Residue replacements in a minibinder against a DUF3793 family protein

The target was a DUF3793 family protein, or possibly one domain of it: MHNFLNSEKKSISEEAVVLHCSPTMAGLKTGSLFSCPVEDSEMLAEGIRSLNGHLVPRGIRLVPLRVTEQRALIYMYRPGRLKRDLSDRTAERILSERDYPVKQTEKCIVELARRLNGEEAFPHEIGLFLGYPPEDVDAFIKNGAAGEKCIGMWKVYGDVETAKCKFAQYKKCTHLYCEAFQKYHSFDRLIVGLS

The starting minibinder was: SIEKEIKMKKILKYAKIAYDFFMKSEDVPDEIKEKAKELYEKVKKYYEEGDLEKLRKAAKEAIYFIEDNSPGMEAEYIAINDKL

A model of the two together, with the target as the first chain:
Amino acid sequence: MHNFLNSEKKSISEEAVVLHCSPTMAGLKTGSLFSCPVEDSEMLAEGIRSLNGHLVPRGIRLVPLRVTEQRALIYMYRPGRLKRDLSDRTAERILSERDYPVKQTEKCIVELARRLNGEEAFPHEIGLFLGYPPEDVDAFIKNGAAGEKCIGMWKVYGDVETAKCKFAQYKKCTHLYCEAFQKYHSFDRLIVGLS
Amino acid sequence: SIEKEIKMKKILKYAKIAYDFFMKSEDVPDEIKEKAKELYEKVKKYYEEGDLEKLRKAAKEAIYFIEDNSPGMEAEYIAINDKL
């Protein structure tokens, strides 16, 4: 019985997903991203399959975007919500300027993964896949660390009050989800089934 | 040597960014924050000693620990790790 985080045990697991992806599991956020240790590739694949057994019926996907010998970059998303997010005028422009197949949502994820696995610069447009406001992603790409109004889960250049509300909402969701998981150990009950 | 110093300053800079953000989190138990502090002190120690290889390893250990224990700046943490 363990009620606290443990630095040596953060390979892919229900606990790791709850810690990192709760707002997406709760239907509050488009997607979540985290890295985890890789013990071996077959265990990673099996863990992802097991988690998707719970997630896919609820309209959520969990996919590895990049796997090295040491770490995997794991992406959880809601396909329906992502499609709506990427239809935003600013999001479409950012992705079209970077030659993404913007009207084919799943192909955009494939292209993102290709860029993460290549020798290209880090694709900061990844924020669009996580539900970050397109205005903030655009400004970050153009300006980097300069000019942000505040920092939370992402650097805010636009609407500070809306962003702070989301940061607080996501933080509270993560806290409640971690507590519920520690108490009840029921991953399935934490998944909100709307897309 | 100048190239080495530039690399070491960059590594320390990115480790500090991740560490400072993590230590502001209210969701992380004090025990976990104490471990992160311990790891970050090791980063500073190897920076002061001028040992690039130990610095790189200590910074990766600290950043991976922070990533494993924080839902923080998702894309920023991954971008930092790619640079180490």

All structures and outcomes here were predictions of interface quality, and none was checked by experiment.

Round 1. The binder received P71I and A75V together, and the pair was computed to be favorable. P71, in the loop between binder helices 3 and 4, had only grazed target L19, H20, M153 and T174, whereas isoleucine settled against target M1 and L19. On helix 4, A75 had scarcely reached target F122, I126 and Y132, and valine made firm contact with that same patch. Binder I78 also picked up target L33. Larger nonpolar side chains probably filled space left open against hydrophobic surfaces, although the gain could not be assigned to either replacement alone. This design became the parent, the running best on which further replacements were made.

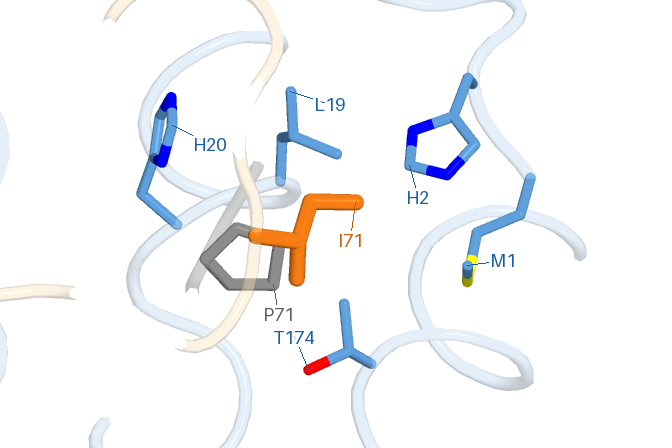
P71I beside target M1, H2, L19, H20 and T174, with the old side chain in gray, the new one in orange and target residues in blue. The close-ups each come from a single predicted structure, whose polar contacts are dashed; the text goes by what most predictions agree on, which may be fewer bonds.

Round 2. With I78V, the design ranked lower than the parent. Isoleucine at this helix 4 position had rested against target L33, L73 and F122, while valine, just one carbon smaller, merely brushed L73. The binder also shifted on the target, so that its I71 lost target M1 and its D82 no longer lay against target F122. The hydrophobic patch seemed to need the reach of isoleucine, which may also have steadied the contacts around it. The parent kept I78.

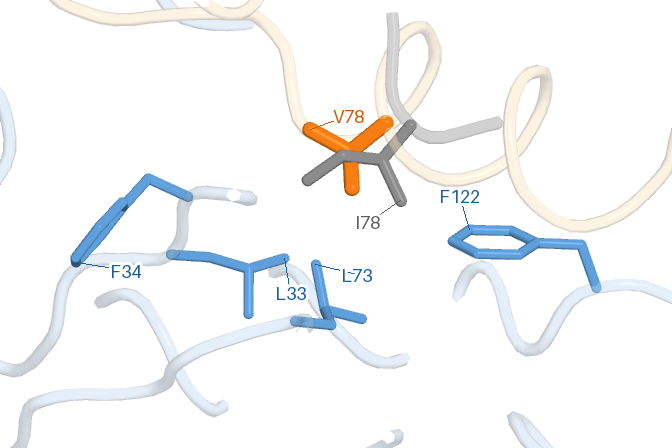
I78V with target L33, F34, L73 and F122.

Round 3. D68F and A79V, made together, were computed to be strongly unfavorable. In the parent, D68 on binder helix 3 formed a salt bridge with target R71, and A79 on helix 4 sat against target F122. The variant could not be placed reliably on the target, so its new contacts were unknown. Exchanging a carboxylate for an aromatic ring ruled out the salt bridge, and valine might have crowded F122, but the two effects could not be separated. Both replacements were dropped.

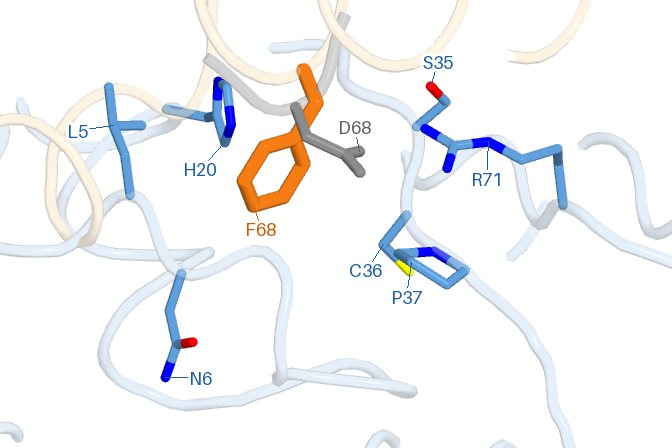
D68F, with the variant laid onto the parent's pose, near target L5, N6, H20, S35, C36, P37 and R71.

Round 4. The combination of Y64L and D68N ranked far below the parent. Both positions lay on binder helix 3 and faced target R71, with the tyrosine leaning against it and the aspartate pairing with its charge. No dependable binding arrangement emerged for the variant. Asparagine preserved roughly the shape of aspartate without the charge, and leucine lacked the flat ring that can lie along an arginine. Either loss, or both, could have loosened the predicted hold on R71, and neither replacement was kept.

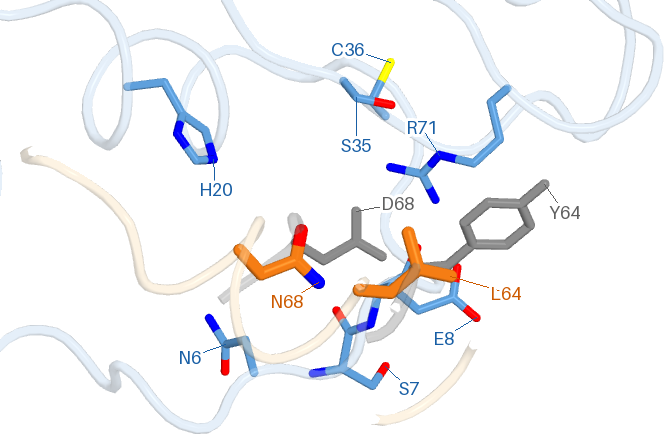
D68N and Y64L with target N6, S7, E8, H20, S35, C36 and R71.

Round 5. E74L left the ranking essentially unchanged. From the loop before binder helix 4, the glutamate had formed a salt bridge with target K29, hydrogen bonded to target Y132 and the backbone of L33, and touched L130. Leucine found no lasting partner, and the binder moved. In the new position, its G72 made backbone hydrogen bonds with target L19 and H20, its D27 exchanged a salt bridge with target K171 for contact with H175, and its V75 left target F122 and I126. The new contacts may have offset the lost ones, so the tie did not show that the glutamate was idle. E74 stayed in the parent.

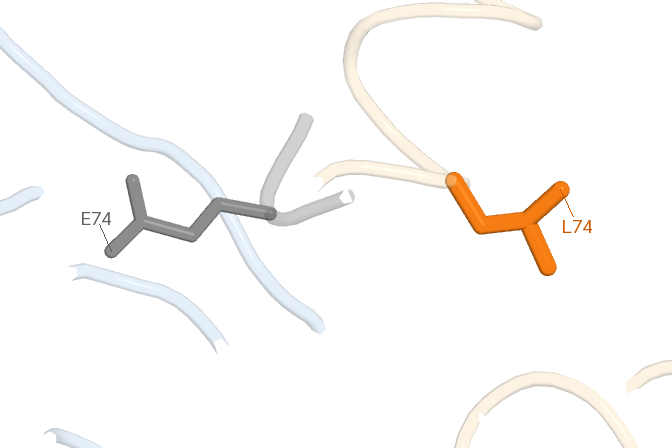
E74L, with the old binder laid onto the new pose and no target residue close enough to be drawn.

Round 6. A variant carrying D68W and I78Y ranked much lower. The aspartate had been paired with target R71, and the isoleucine had fitted against target L33, L73 and F122. With large aromatic side chains at both positions, the prediction gave no trustworthy placement. Tryptophan could not supply the negative charge, and tyrosine may have been too long or too polar for the isoleucine's site, though either might have been enough to explain the result. The parent was retained.

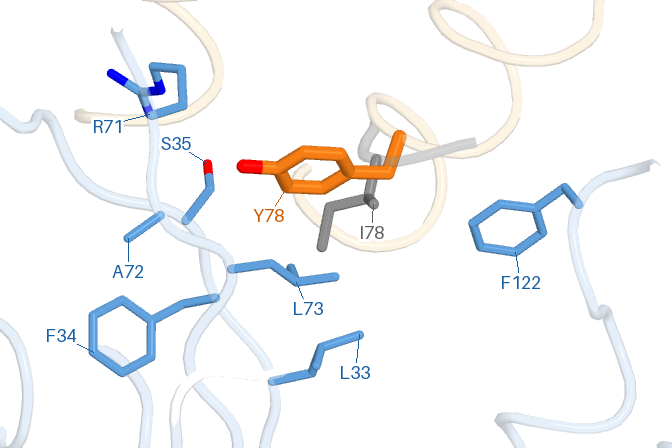
I78Y, with the variant laid onto the parent's pose, among target L33, F34, S35, R71, A72, L73 and F122.

Round 7. The single replacement E67D was computed to be unfavorable. E67, on binder helix 3, had both hydrogen bonded to target S35 and formed a salt bridge with target R71. Aspartate held on to S35 but lost the bridge, and new contacts from binder D68 to target K9 and from binder I78 to target F34 did not make up the difference. Because the charge was the same, the likely issue was length: the extra methylene of glutamate let it serve both partners. E67 was kept.

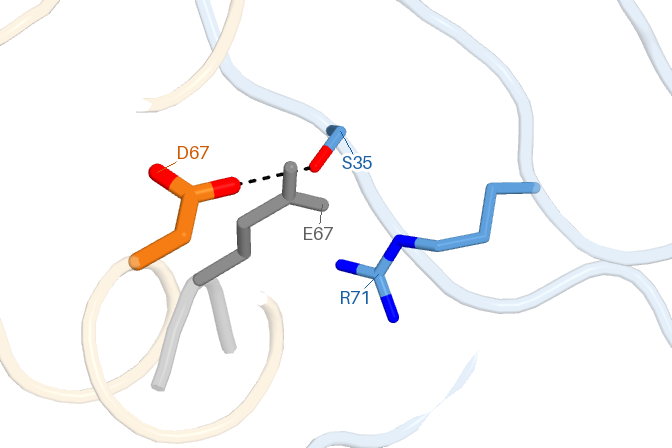
E67D with target S35 and R71.

Round 8. D68T sent the design far down the ranking. The parent's salt bridge to target R71 was no longer possible, and the position of the binder as a whole became uncertain. Threonine is small and polar, but it is uncharged, and its branched side chain is a poor fit for helices. Since nothing else had been altered, this round showed that a replacement at binder position 68 could by itself undo the predicted complex. It was discarded.

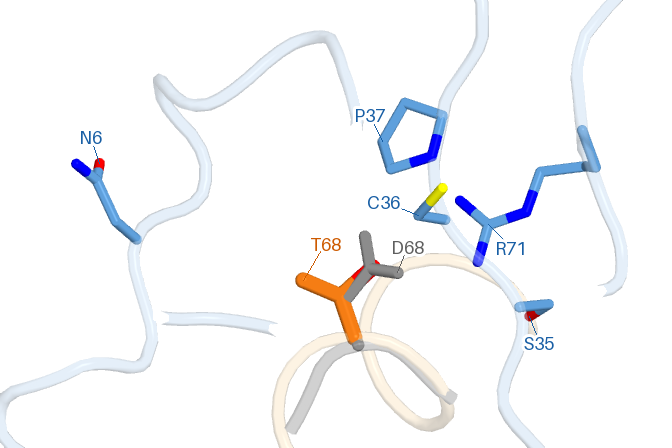
D68T, with the variant laid onto the parent's pose, near target N6, S35, C36, P37 and R71.

Round 9. For D68L, the computed effect was strongly unfavorable. Leucine offered no charge to target R71, and the model again failed to settle on a credible complex. Leucine is comfortable in helices, so poor helix formation was an unlikely common explanation for this result and the threonine one. What the two shared was a neutral side chain where a carboxylate had met an arginine. The parent continued with D68.

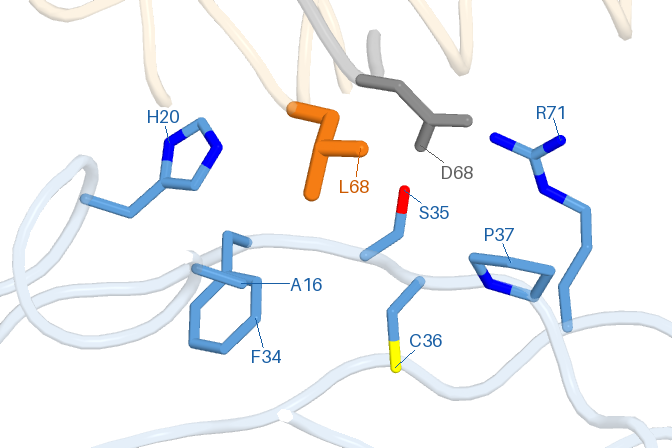
D68L with target A16, H20, F34, S35, C36, P37 and R71.

Round 10. Y64E and I78Q were introduced together, and the design ranked far lower. Binder Y64 had lain against target R71, and binder I78 against target L33, L73 and F122, but the variant's placement was too doubtful for contacts to be read. A glutamate might in principle have paired with the arginine, at the price of the ring, while glutamine brought a polar amide to a nonpolar patch. The individual costs remained unknown, and neither replacement went forward.

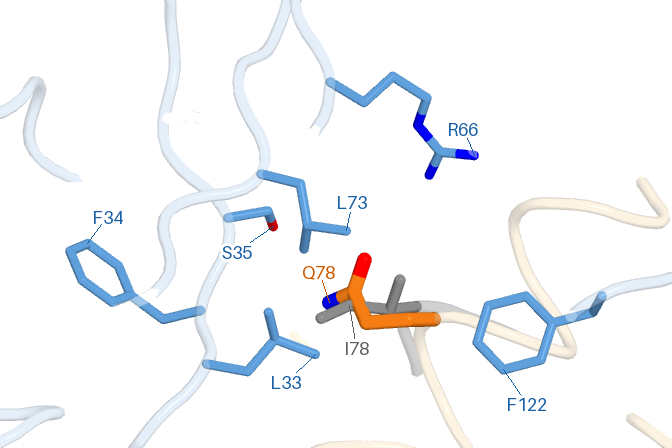
I78Q with target L33, F34, S35, R66, L73 and F122.

Round 11. Reversing a charge with E74R proved unfavorable in the computation. The glutamate's links to target K29, L33, L130 and Y132 disappeared. Arginine instead hydrogen bonded to target H20 and lay along H20 and F34, while binder I71 lost touch with target L19. A site containing a lysine and hydrogen bond donors presumably suited a carboxylate better than a positive side chain, and the substitute contacts appeared to recover only part of the loss. The parent was unchanged.

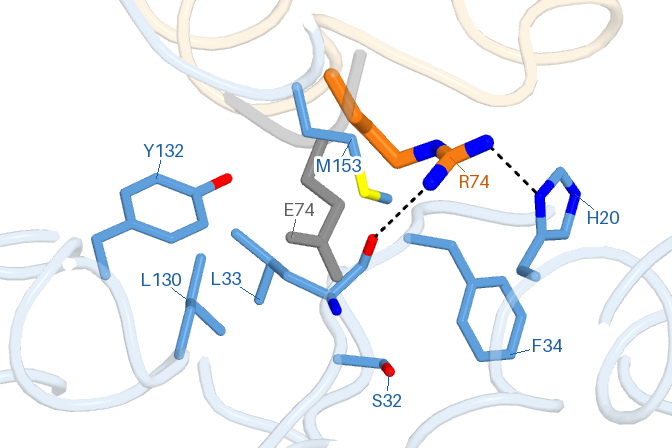
E74R with target H20, S32, L33, F34, L130, Y132 and M153.

Round 12. With Y64W, the design ranked higher than the parent. Tyrosine on binder helix 3 had contacted target R71, and tryptophan preserved that contact while extending to the neighboring Q70. Binder E74 also came to rest against target L33. The broader indole ring plausibly covered more of the long arginine and glutamine side chains, whose flat ends pair well with aromatic faces. W64 was carried forward in the new parent.

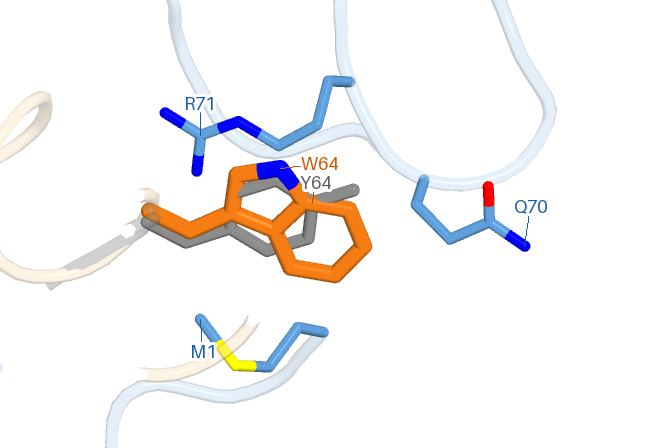
Y64W with target M1, Q70 and R71.

Round 13. S25D was computed to be strongly favorable. The position lay in the loop after binder helix 1, and neither serine nor aspartate had a persistent contact with the target, so the contacts did not explain the gain. Aspartate might have steadied the loop, or added a longer-range attraction to positive target residues such as K171, which the nearby binder D27 engaged. Both ideas were conjecture. The design with D25 became the parent.

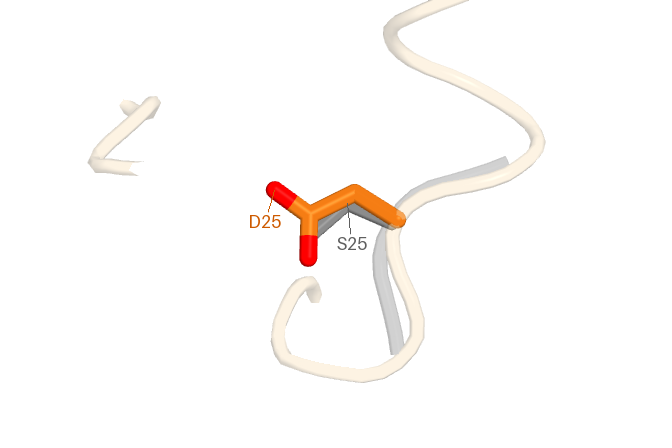
S25D, with no target residue close enough to be drawn.

Round 14. The ranking fell with D82S. Near the end of binder helix 4, the aspartate had formed a salt bridge with target R66 and pressed against target F122. Serine lost the bridge and only skimmed the phenylalanine. This edge of the hydrophobic patch apparently called for an acid large enough to meet both residues, and the parent kept D82.

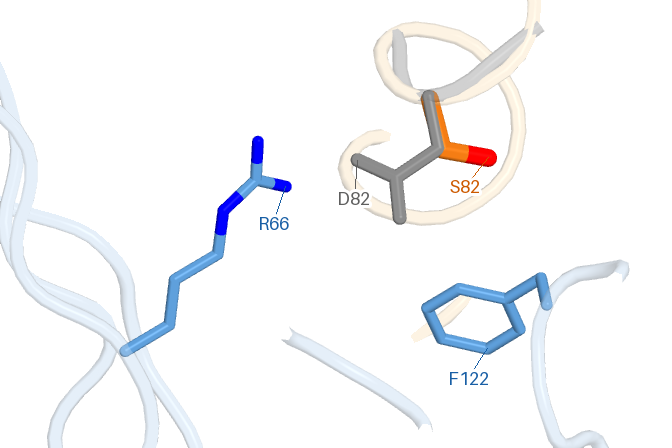
D82S with target R66 and F122.

Round 15. E74M ranked far lower than the parent. By this stage, binder E74 had its salt bridge to target K29, its hydrogen bonds to Y132 and the L33 backbone, a backbone hydrogen bond with M153, and close contact with S32, L33, L130 and M153. Methionine sustained none of these, probably because it had comparable length but no carboxylate to anchor its tip. Leucine had tied in round 5, but on an earlier parent and with a shift that brought other contacts; no such compensation appeared here. The replacement was set aside.

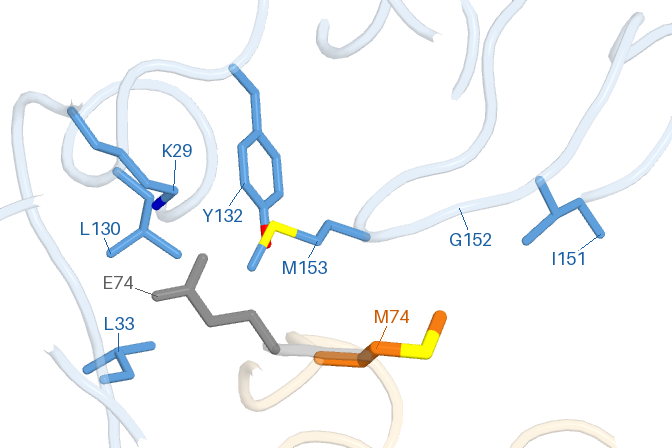
E74M with target K29, L33, L130, Y132, I151, G152 and M153.

Round 16. I71L was computed to be about neutral. Like isoleucine, leucine in this binder loop nestled against target M1 and L19, and it also reached target L5. The added contact brought no clear benefit, which suggested that this nonpolar surface accepted either shape of aliphatic side chain. The parent retained I71.

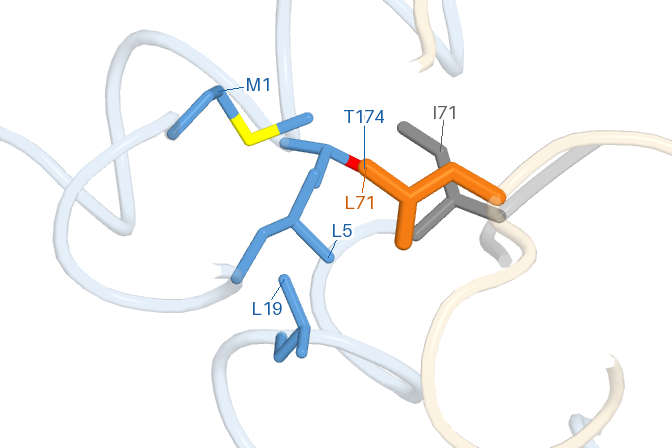
I71L with target M1, L5, L19 and T174.

Round 17. With D68G, the variant ranked below the parent. The salt bridge to target R71 was lost, and binder W64 slipped off target Q70. Glycine made a backbone hydrogen bond to target H20, while binder E67 bonded to the backbone of target S35 and binder D27 touched target H175. Unlike the threonine and leucine variants, this one still had a definable place on the target. Losing the charge therefore seemed costly, and filling the space with an unsuitable side chain seemed costlier still. D68 remained.

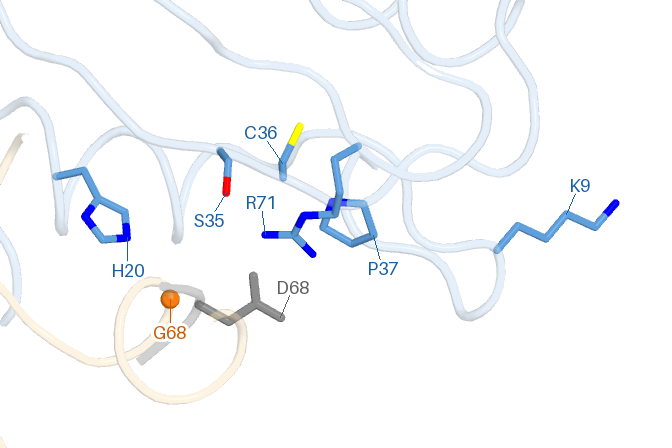
D68G with target K9, H20, S35, C36, P37 and R71.

The best design overall was the parent established in round 13, carrying S25D, Y64W, P71I and A75V. It ranked far higher than the starting design, and its interface was predicted with confidence.

Its sequence was: SIEKEIKMKKILKYAKIAYDFFMKDEDVPDEIKEKAKELYEKVKKYYEEGDLEKLRKAAKEAIWFIEDNSIGMEVEYIAINDKL

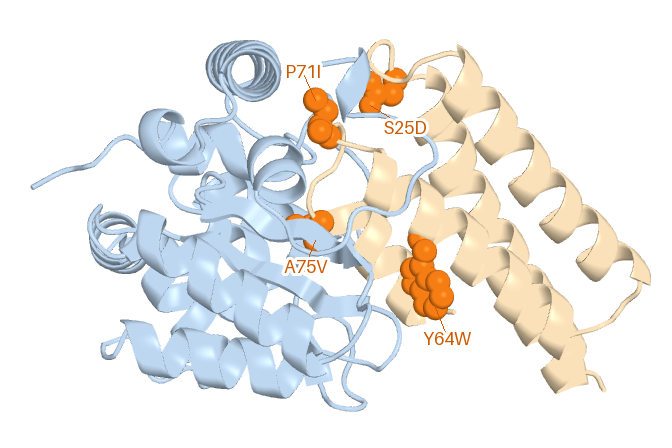
The whole final complex, with the target in pale blue, the binder in pale orange and the side chains that differ from the start as orange spheres.

The predictions favored a binder that met this target's positive residues with acids of the right reach. Target R71 was best served by glutamate at binder position 67 and aspartate at 68, with a broad tryptophan ring at 64 covering both R71 and Q70. Glutamate at binder position 74 suited the site formed by target K29, Y132 and the L33 backbone, and aspartate at 82 suited target R66. Aspartate was also strongly preferred to serine at binder position 25, for reasons the contacts did not reveal.

Alongside those charges, the predictions favored well-fitted aliphatic side chains: isoleucine at binder position 78 against target L33, L73 and F122, and isoleucine or leucine at 71 against target M1 and L19. Valine at 75 met target F122, I126 and Y132, although its benefit was seen only together with P71I. The changes to avoid were removing the acid at 68, especially for a neutral side chain such as threonine or leucine, shortening the side chains at 67, 78 or 82, and putting arginine or methionine at 74.